An arginine with two aspartates just before it in the same helix marked this site on the DUF4351 domain-containing protein from Nocardia. A neighbouring helix added more positive charges and a small hydrophobic patch. The binder was a nanobody, numbered here sequentially along its chain. All structures and outcomes were computed, and none was checked by experiment.

Target sequence: MASPTYRDDWVDGLLDQGRAEGEARGEAKMLLRALVARGFVVSDDLRTRILSTSDTEQLEAWMDKAAVADSLDVVFGD

Starting nanobody: QVQLVESGGGLVQVGGSLRLSCVVSGSNFSKADVGWYRQAPGKRREMVADIFSDGDILYAGSVKGRFTISRDNAKKTSYLQMNNVKPEDTGVYYCRLDLRGAYWGQGTQVTVSS

Predicted starting complex, target first:
Amino acid sequence: MASPTYRDDWVDGLLDQGRAEGEARGEAKMLLRALVARGFVVSDDLRTRILSTSDTEQLEAWMDKAAVADSLDVVFGD
Amino acid sequence: QVQLVESGGGLVQVGGSLRLSCVVSGSNFSKADVGWYRQAPGKRREMVADIFSDGDILYAGSVKGRFTISRDNAKKTSYLQMNNVKPEDTGVYYCRLDLRGAYWGQGTQVTVSS
């Protein structure tokens, strides 16, 4: 019997990658929404930085800071 | 080669309306995110509105309720409908496309006068 597990594993791998990319993209869009809701002016460079970030732990750390920060430098300052 | 051409700018009276267009060529437009930005004299270029490839929309607080962003994937075009314009809306409006990189148009001037 051809292994349906082999084909299912390949398909499942593509689906897992898509979910992870979708989760990060969703969190990045929510971060952008939170920033504009707080009245921050979002530059093209900051938008690029946020939307190109795939590390959901980083995005969530920024979200936590954005909830209380007085400035973008406090959130994104390195 | 990706090209973005904004149009529709001009002089508009306070409280009036104007519709901007961004026609895109040389790209897979339907997979791209589209943003509108503006730059007033002496200020940094700021985000005005985004329409993502999945249809999600985001507005800067200063334009929410007054501006409407849309896209027509068949025409590879994004529109920014500007209603109830204010003097603060004066500036050069840029279309930005995000796919595998960022692409910018040349900009179109909008001037709000009383």
């Amino acid at each position: 019997m051809a292994s349906p597990t082999y084909r299912d594993d390949w398909v499942d791998g593509l689906l897992d990658q898509g979910r992870a990319e979708g989760e990060a993209r969703g969190e990045a869009k929510m971060l952008l929404r939170a920033l504009v809701a707080r009245g921050f002016v979002v530059s093209d460079d900051l938008r690029t930085r946020i939307l190109s970030t795939s590390d959901t732990e980083q995005l969530e750390a920024w979200m936590d800071k954005a909830a209380v920060a007085d400035s973008l430098d406090v959130v994104f300052g390195d | 080669q990706v090209q973005l051409v904004e149009s529709g700018g001009g002089l508009v009276q306070v409280g009036g309306s104007l519709r901007l267009s961004c026609v895109v060529s040389g790209s897979n437009f339907s997979k791209a995110d589209v943003g509108w930005y503006r730059q007033a004299p002496g200020k940094r270029r700021e985000m005005v509105a985004d329409i993502f490839s999945d249809g999600d929309i985001l507005y800067a607080g200063s334009v929410k309720g007054r501006f409407t962003i849309s896209r027509d994937n068949a025409k590879k075009t994004s529109y920014l409908q500007m209603n109830n314009v204010k003097p603060e809306d004066t500036g050069v409006y840029y279309c930005r496309l995000d796919l595998r990189g960022a692409y910018w148009g040349q900009g179109t001037q909008v001037t709000v006068s009383s």

Each candidate was made from, and compared with, the best design so far, called the reference.

The first candidate carried Asp33Leu in CDR1, replacing an aspartate that formed a salt bridge with target Arg25. It ranked lower than the starting design. No reliable pose emerged, plausibly because leucine could not pair with the arginine's charge.

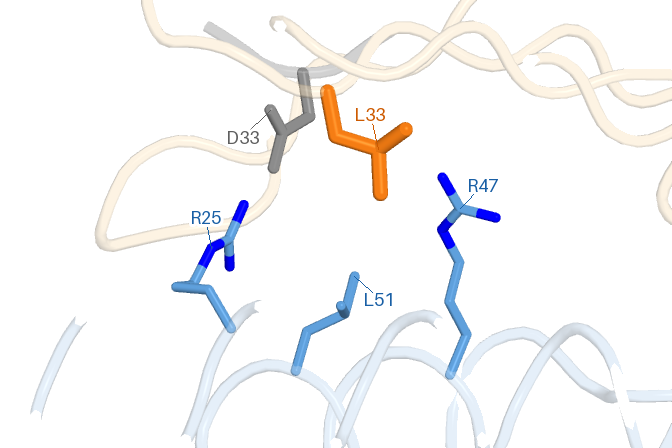
Asp33Leu is shown with target Arg25, Arg47 and Leu51, with the old side chain gray, the new one orange and target residues blue. Dashes in these pictures mark polar contacts in a single prediction; the text follows the consensus of the predictions, so the two can differ.

Asp50Leu, in CDR2, removed an aspartate that lay against target Arg47 and paired with its charge. The modelled interface improved, and this became the reference. Leu50 only grazed target Leu32 and Arg47, but binder Asp33 gained a salt bridge to Arg47 and binder Asp98 settled against it. Removing one acid may have let its neighbours engage the arginine better.

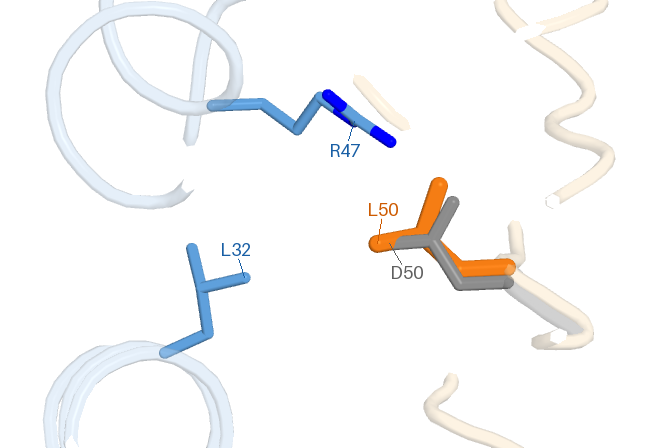
Asp50Leu is shown with target Leu32 and Arg47.

Leu50Tyr came with Tyr59Arg, also in CDR2, where the tyrosine had brushed target Val36. The pair scored far below the reference and had no dependable pose. A bulky ring at 50 or a positive charge near a basic helix could each have been responsible.

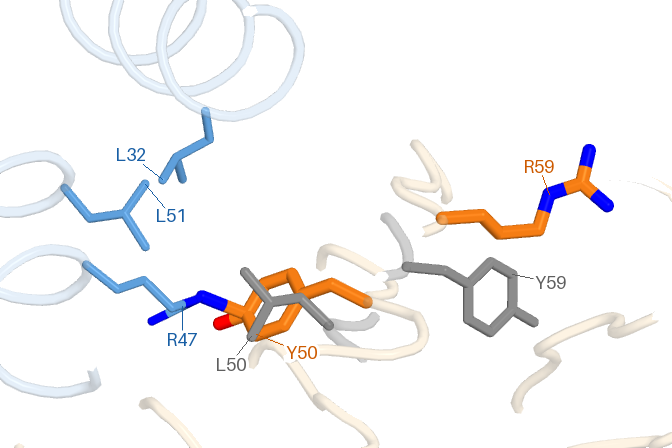
Leu50Tyr and Tyr59Arg are shown with target Leu32, Arg47 and Leu51.

Leu58Gly and Asp98Leu changed a CDR2 leucine nestled against target Leu32, Arg33 and Val36, and the CDR3 aspartate paired with target Arg47. This candidate greatly underperformed in silico. Its placement was uncertain, probably because it gave up hydrophobic packing and a charge pair together.

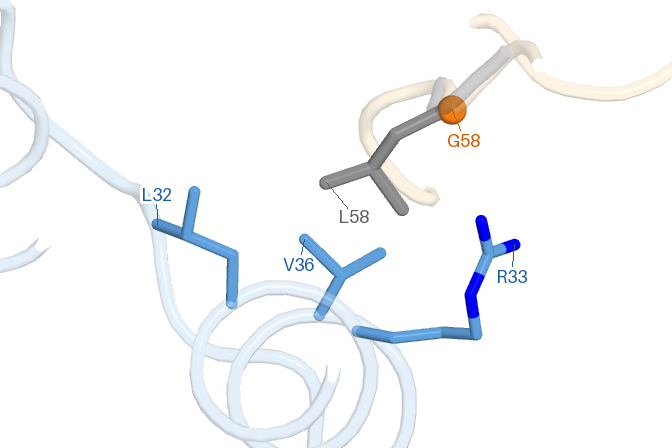
Leu58Gly, laid onto the earlier design's pose, is shown with target Leu32, Arg33 and Val36.

Leu50Ile and Leu58Tyr reshaped two leucines, one at the edge of target Leu32 and Arg47 and one on the patch around target Val36. Binding was predicted to be much weaker, and no convincing pose was found. Both replacements were still largely hydrophobic, so shape may have mattered at either position.

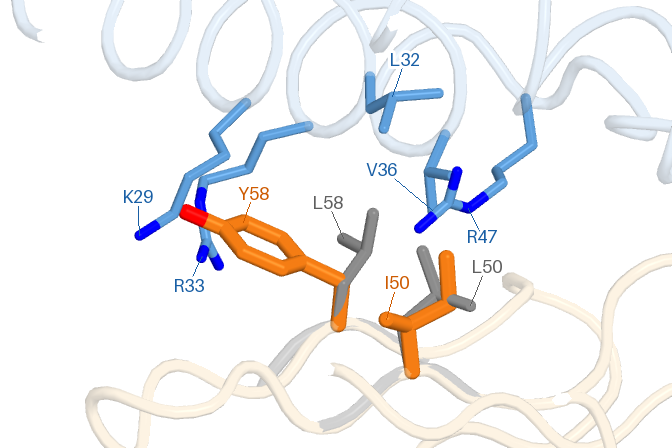
Leu58Tyr and Leu50Ile, laid onto the earlier design's pose, are shown with target Lys29, Leu32, Arg33, Val36 and Arg47.

Tyr59Thr shortened the residue skimming target Val36, while Asp98Asn neutralized a partner of target Arg47. The candidate ranked far lower and could not be placed reliably. Asparagine kept aspartate's size without its charge, a possible cause, though the lost ring could also have contributed.

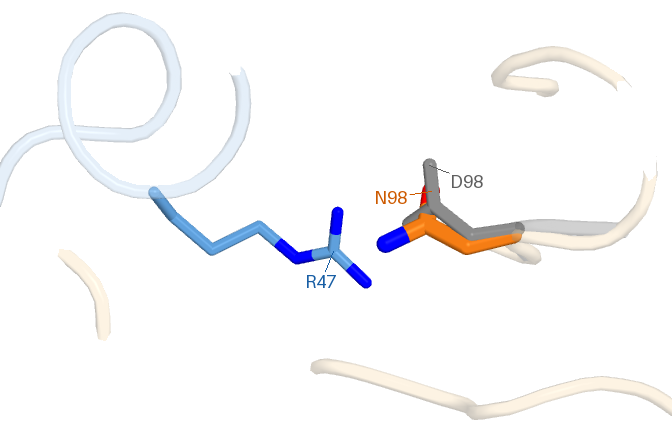
Asp98Asn, laid onto the earlier design's pose, is shown with target Arg47.

Leu50Glu replaced the light contact with target Leu32 and Arg47, and Asp54Glu lengthened a CDR2 acid paired with target Lys29. Together they outperformed the reference in silico and were carried forward. Glu50 formed a salt bridge with target Arg47, Glu54 bridged both target Arg25 and Lys29, and binder Met47 came to rest on Arg47. Glutamate's extra methylene probably gave useful reach, although neither substitution was tested alone.

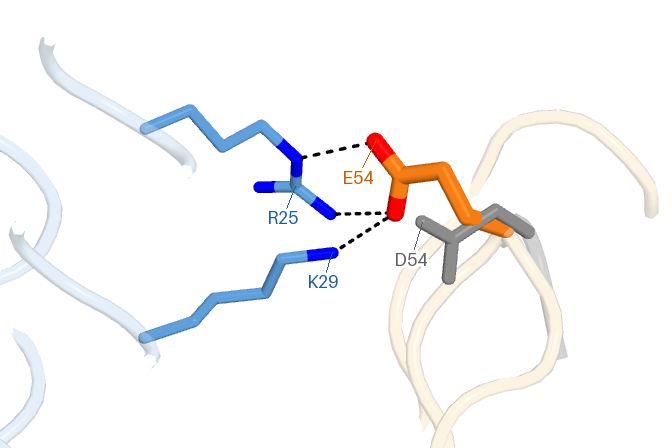
Asp54Glu is shown with target Arg25 and Lys29.

Ile57Tyr and Tyr59Phe altered a CDR2 residue with a backbone hydrogen bond to target Arg33 and the tyrosine near target Val36. The modelled interface deteriorated sharply. Yet the hydrogen bond survived, and Phe59 lightly touched target Val36 and Ala37, so the contacts did not explain the loss.

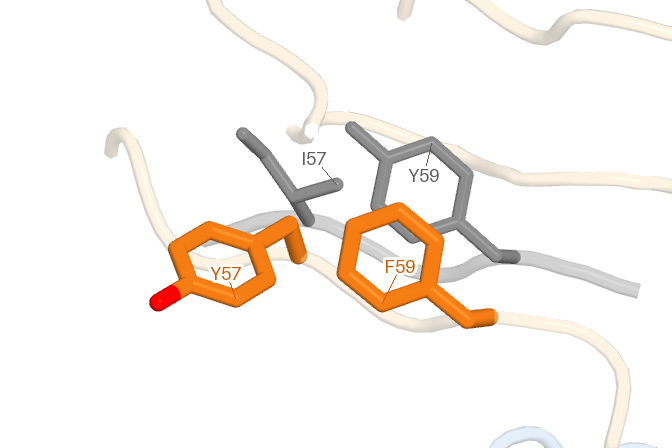
Ile57Tyr and Tyr59Phe are shown, with no target residue close enough to be drawn.

Leu58Ile changed the branching of the side chain on target Leu32, Arg33 and Val36, and Asp98Glu extended an acid paired with target Arg47. This candidate scored below the reference. Ile58 kept the same neighbours, while Glu98 lay against Arg47 without a salt bridge. That missing pair was a plausible cause: extra length did not guarantee a better reach to a charge.

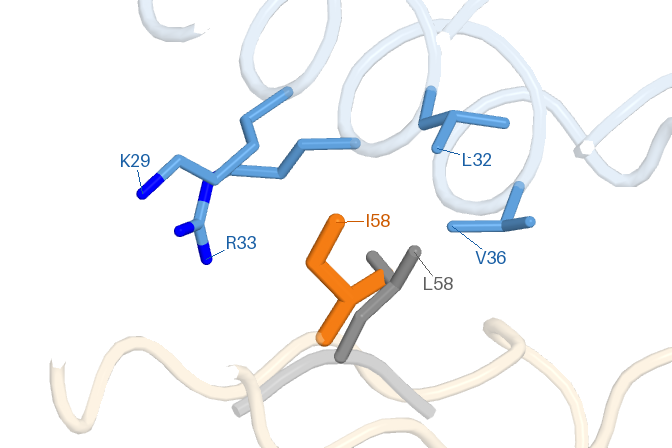
Leu58Ile is shown with target Lys29, Leu32, Arg33 and Val36.

Asp98Thr, on its own, changed the same partner of target Arg47. It was predicted to bind more weakly. Threonine stayed against the arginine but could not form a salt bridge, suggesting that the negative charge was useful in this reference.

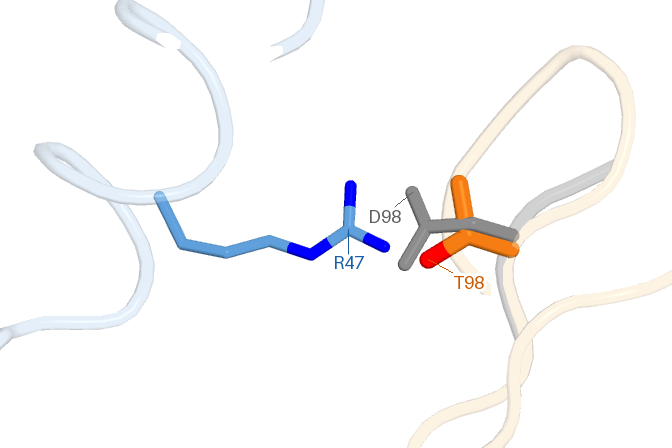
Asp98Thr is shown with target Arg47.

Phe52Gly and Ser53Pro, in CDR2, replaced a ring resting on target Lys29 and a serine grazing target Arg25. The result ranked far lower. Both new residues made only faint contact with Lys29. Binder Asp33 gained a salt bridge to that lysine, but binder Glu54 lost both of its own and binder Met47 left target Arg47. Flexible glycine beside rigid proline may have reshaped the loop.

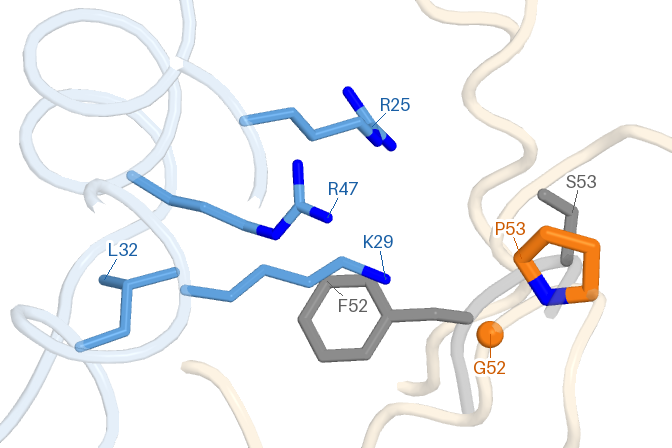
Phe52Gly and Ser53Pro are shown with target Arg25, Lys29, Leu32 and Arg47.

Phe52Glu and Asp56Trp changed two CDR2 residues lying against target Lys29, the aspartate also pairing with its charge. The candidate fell far below the reference, with no trustworthy pose. Swapping the places of aromatic and acid probably spoiled an arrangement that suited both the lysine's hydrocarbon stem and its charged tip.

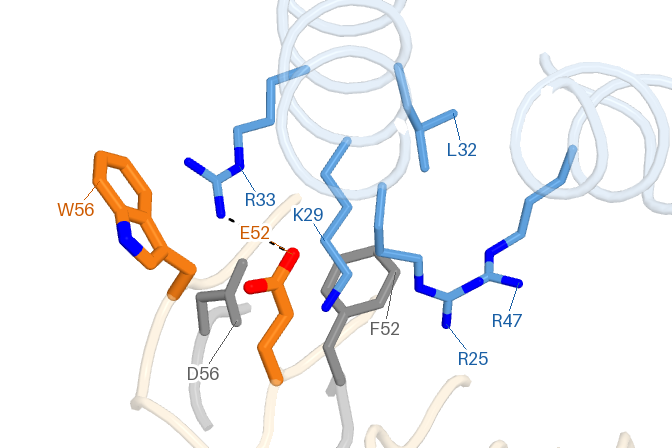
Phe52Glu and Asp56Trp are shown with target Arg25, Lys29, Leu32, Arg33 and Arg47.

Glu50Ser removed a salt bridge to target Arg47, and Leu58Arg replaced the leucine on target Leu32, Arg33 and Val36. Predicted binding weakened greatly, and the pose was unresolved. A positive charge beside target Arg33 was a likely liability, but its effect could not be separated from that of the lost acid.

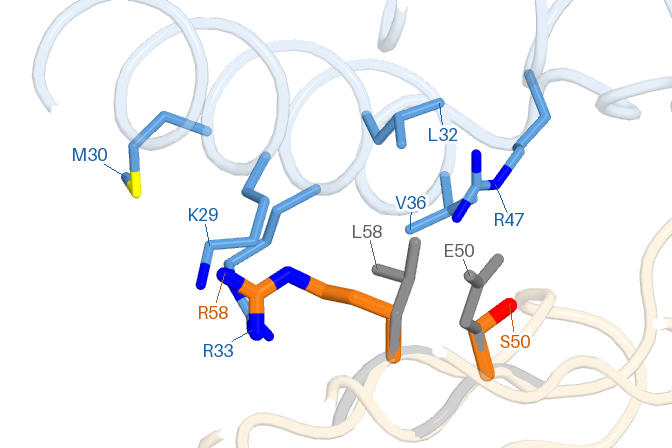
Leu58Arg and Glu50Ser, laid onto the earlier design's pose, are shown with target Lys29, Leu32, Arg33, Val36 and Arg47.

Asp98Thr, at the acid paired with target Arg47, returned alongside Ala102Asp, at a CDR3 position with no steady target contact. This candidate ranked higher and became the reference. Thr98 lay against Arg47, and Asp102 just reached target Thr48. Because Asp98Thr alone had lowered the same reference, Ala102Asp made the difference, at least alongside Thr98. Its slight contact explained little, though it may have restored useful negative charge to the loop.

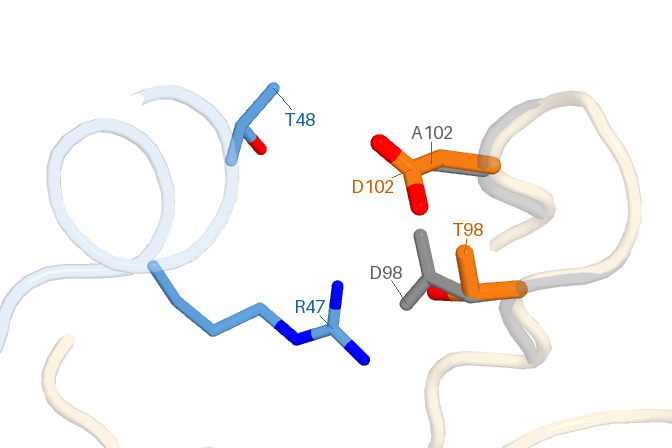
Asp98Thr and Ala102Asp are shown with target Arg47 and Thr48.

Asp56Gly and Asp102Gln took away the acids that paired with target Lys29 and brushed target Thr48. In silico, the candidate underperformed by a wide margin and lacked a reliable pose. Losing two negative charges probably weakened attraction to this largely basic site.

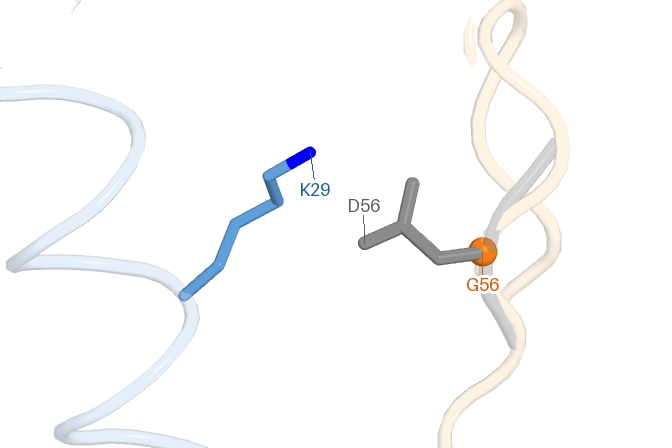
Asp56Gly, laid onto the earlier design's pose, is shown with target Lys29.

Phe52Leu exchanged the ring on target Lys29 for a smaller hydrophobic group. It scored far below the reference. Leu52 still touched the lysine, but binder Asp56 lost its packing and salt bridge there, while binder Asp33 gained a bridge to it. Binder Met47 shifted from target Arg47 to Leu32, and binder Glu50 packed against Arg47. The ring therefore seemed to organize the surrounding contacts.

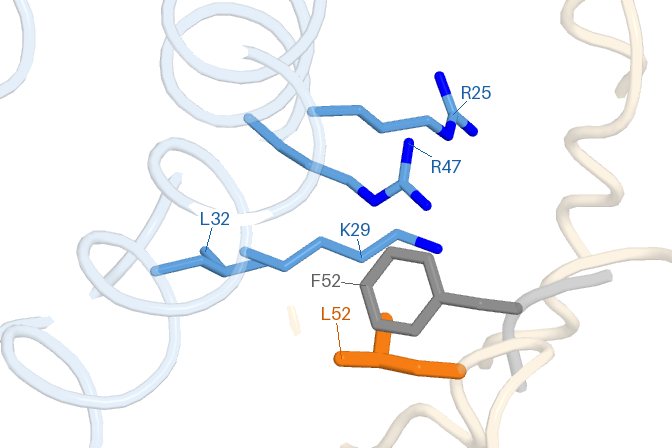
Phe52Leu is shown with target Arg25, Lys29, Leu32 and Arg47.

Glu50Asp and Glu54Asp shortened the acids paired with target Arg47 and with target Arg25 and Lys29, respectively. The modelled interface deteriorated greatly. Asp50 still bridged Arg47, but Asp54 reached only Lys29. Binder Asp33 lost its bridge to Arg47, and binder Met47 and Thr98 no longer packed there. New hydrogen bonds, from binder Tyr37 and Thr98 to Arg47 and from binder Asp102 to target Thr48, did not compensate. With charge unchanged, side-chain length was the likely issue.

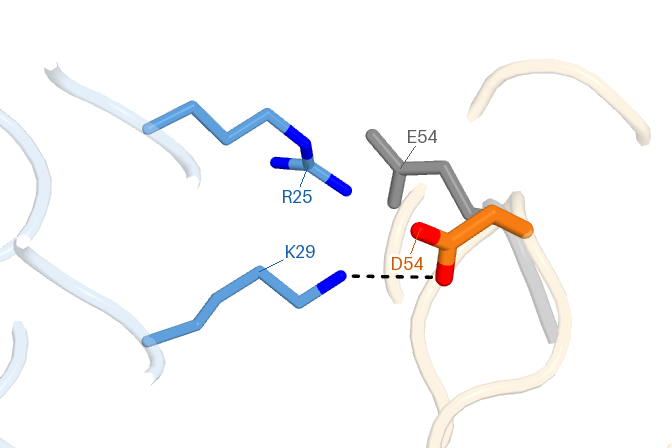
Glu54Asp is shown with target Arg25 and Lys29.

Ile57Val trimmed the residue whose backbone bonded to target Arg33, and Asp102Tyr replaced the acid near target Thr48. The pair ranked much lower, without a dependable pose. Exchanging a charge for a bulky ring may have hurt, though the isoleucine could also have supported its loop.

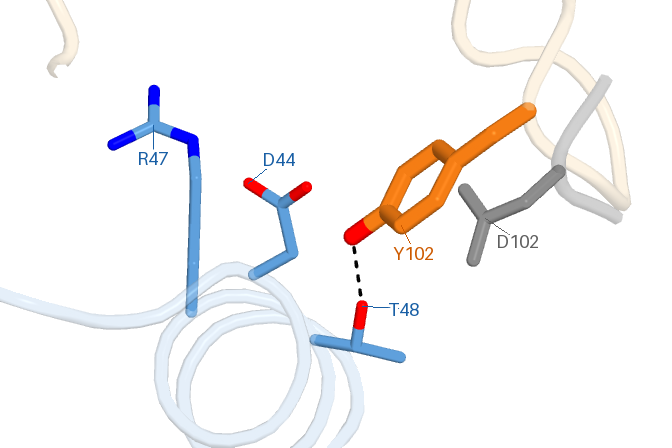
Asp102Tyr is shown with target Asp44, Arg47 and Thr48.

Glu50Asp and Thr98Asp changed two residues at target Arg47, one paired with its charge and the other resting against it. This candidate was predicted to bind far more weakly, and its placement was uncertain. With Asp102 now present, the acids may have crowded one another, or the shorter side chain at 50 may have fitted poorly.

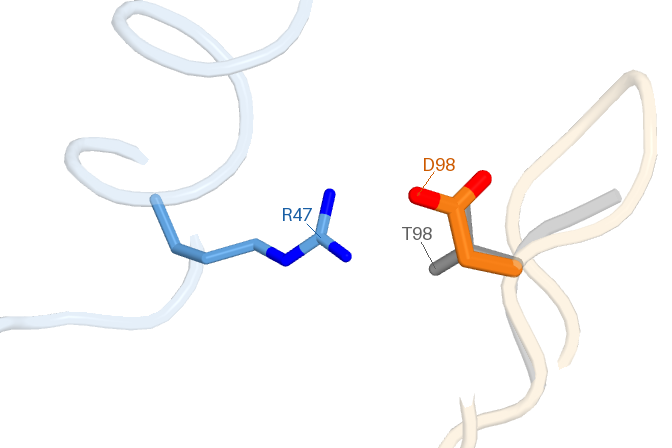
Thr98Asp, laid onto the earlier design's pose, is shown with target Arg47.

The best design overall carried Asp50Glu, Asp54Glu, Asp98Thr and Ala102Asp. It ranked far above the start and had a confidently predicted interface.

Final nanobody: QVQLVESGGGLVQVGGSLRLSCVVSGSNFSKADVGWYRQAPGKRREMVAEIFSEGDILYAGSVKGRFTISRDNAKKTSYLQMNNVKPEDTGVYYCRLTLRGDYWGQGTQVTVSS

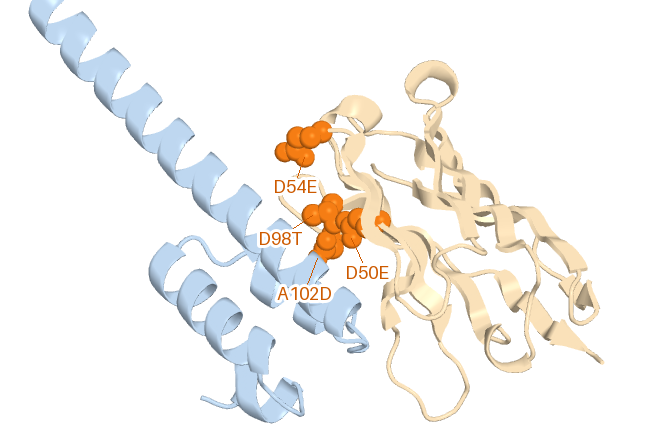
The whole final complex is shown with the target pale blue, the binder pale orange and the side chains that differ from the start as orange spheres.

For this target, the predictions favored well-placed acids facing Arg25, Lys29 and Arg47. On the binder, that meant Asp33 between the two arginines, Glu50 at Arg47, Glu54 spanning Arg25 and Lys29, and Asp56 at Lys29. In CDR3, they favored Thr98 when Asp102 accompanied it. They also favored keeping the aromatic Phe52 against target Lys29 and the hydrophobic Leu58 on target Leu32, Arg33 and Val36, although position 58 was never changed alone.

The rest of the modelled interface went untested. Binder Tyr37, Arg45, Arg96 and Trp104 surrounded target Asp44, binder Arg44 paired with target Asp45, and binder Glu46 and Met47 lay along target Val41 and Val42.

The predictions argued against shrinking Phe52, removing the charge at binder position 33, or shortening both glutamates. Candidates with new arginines or bulky rings in CDR2, or with changes at Ile57 or Tyr59, also fared poorly, always as paired substitutions. Overall, the position and reach of each negative charge appeared to matter more than the total.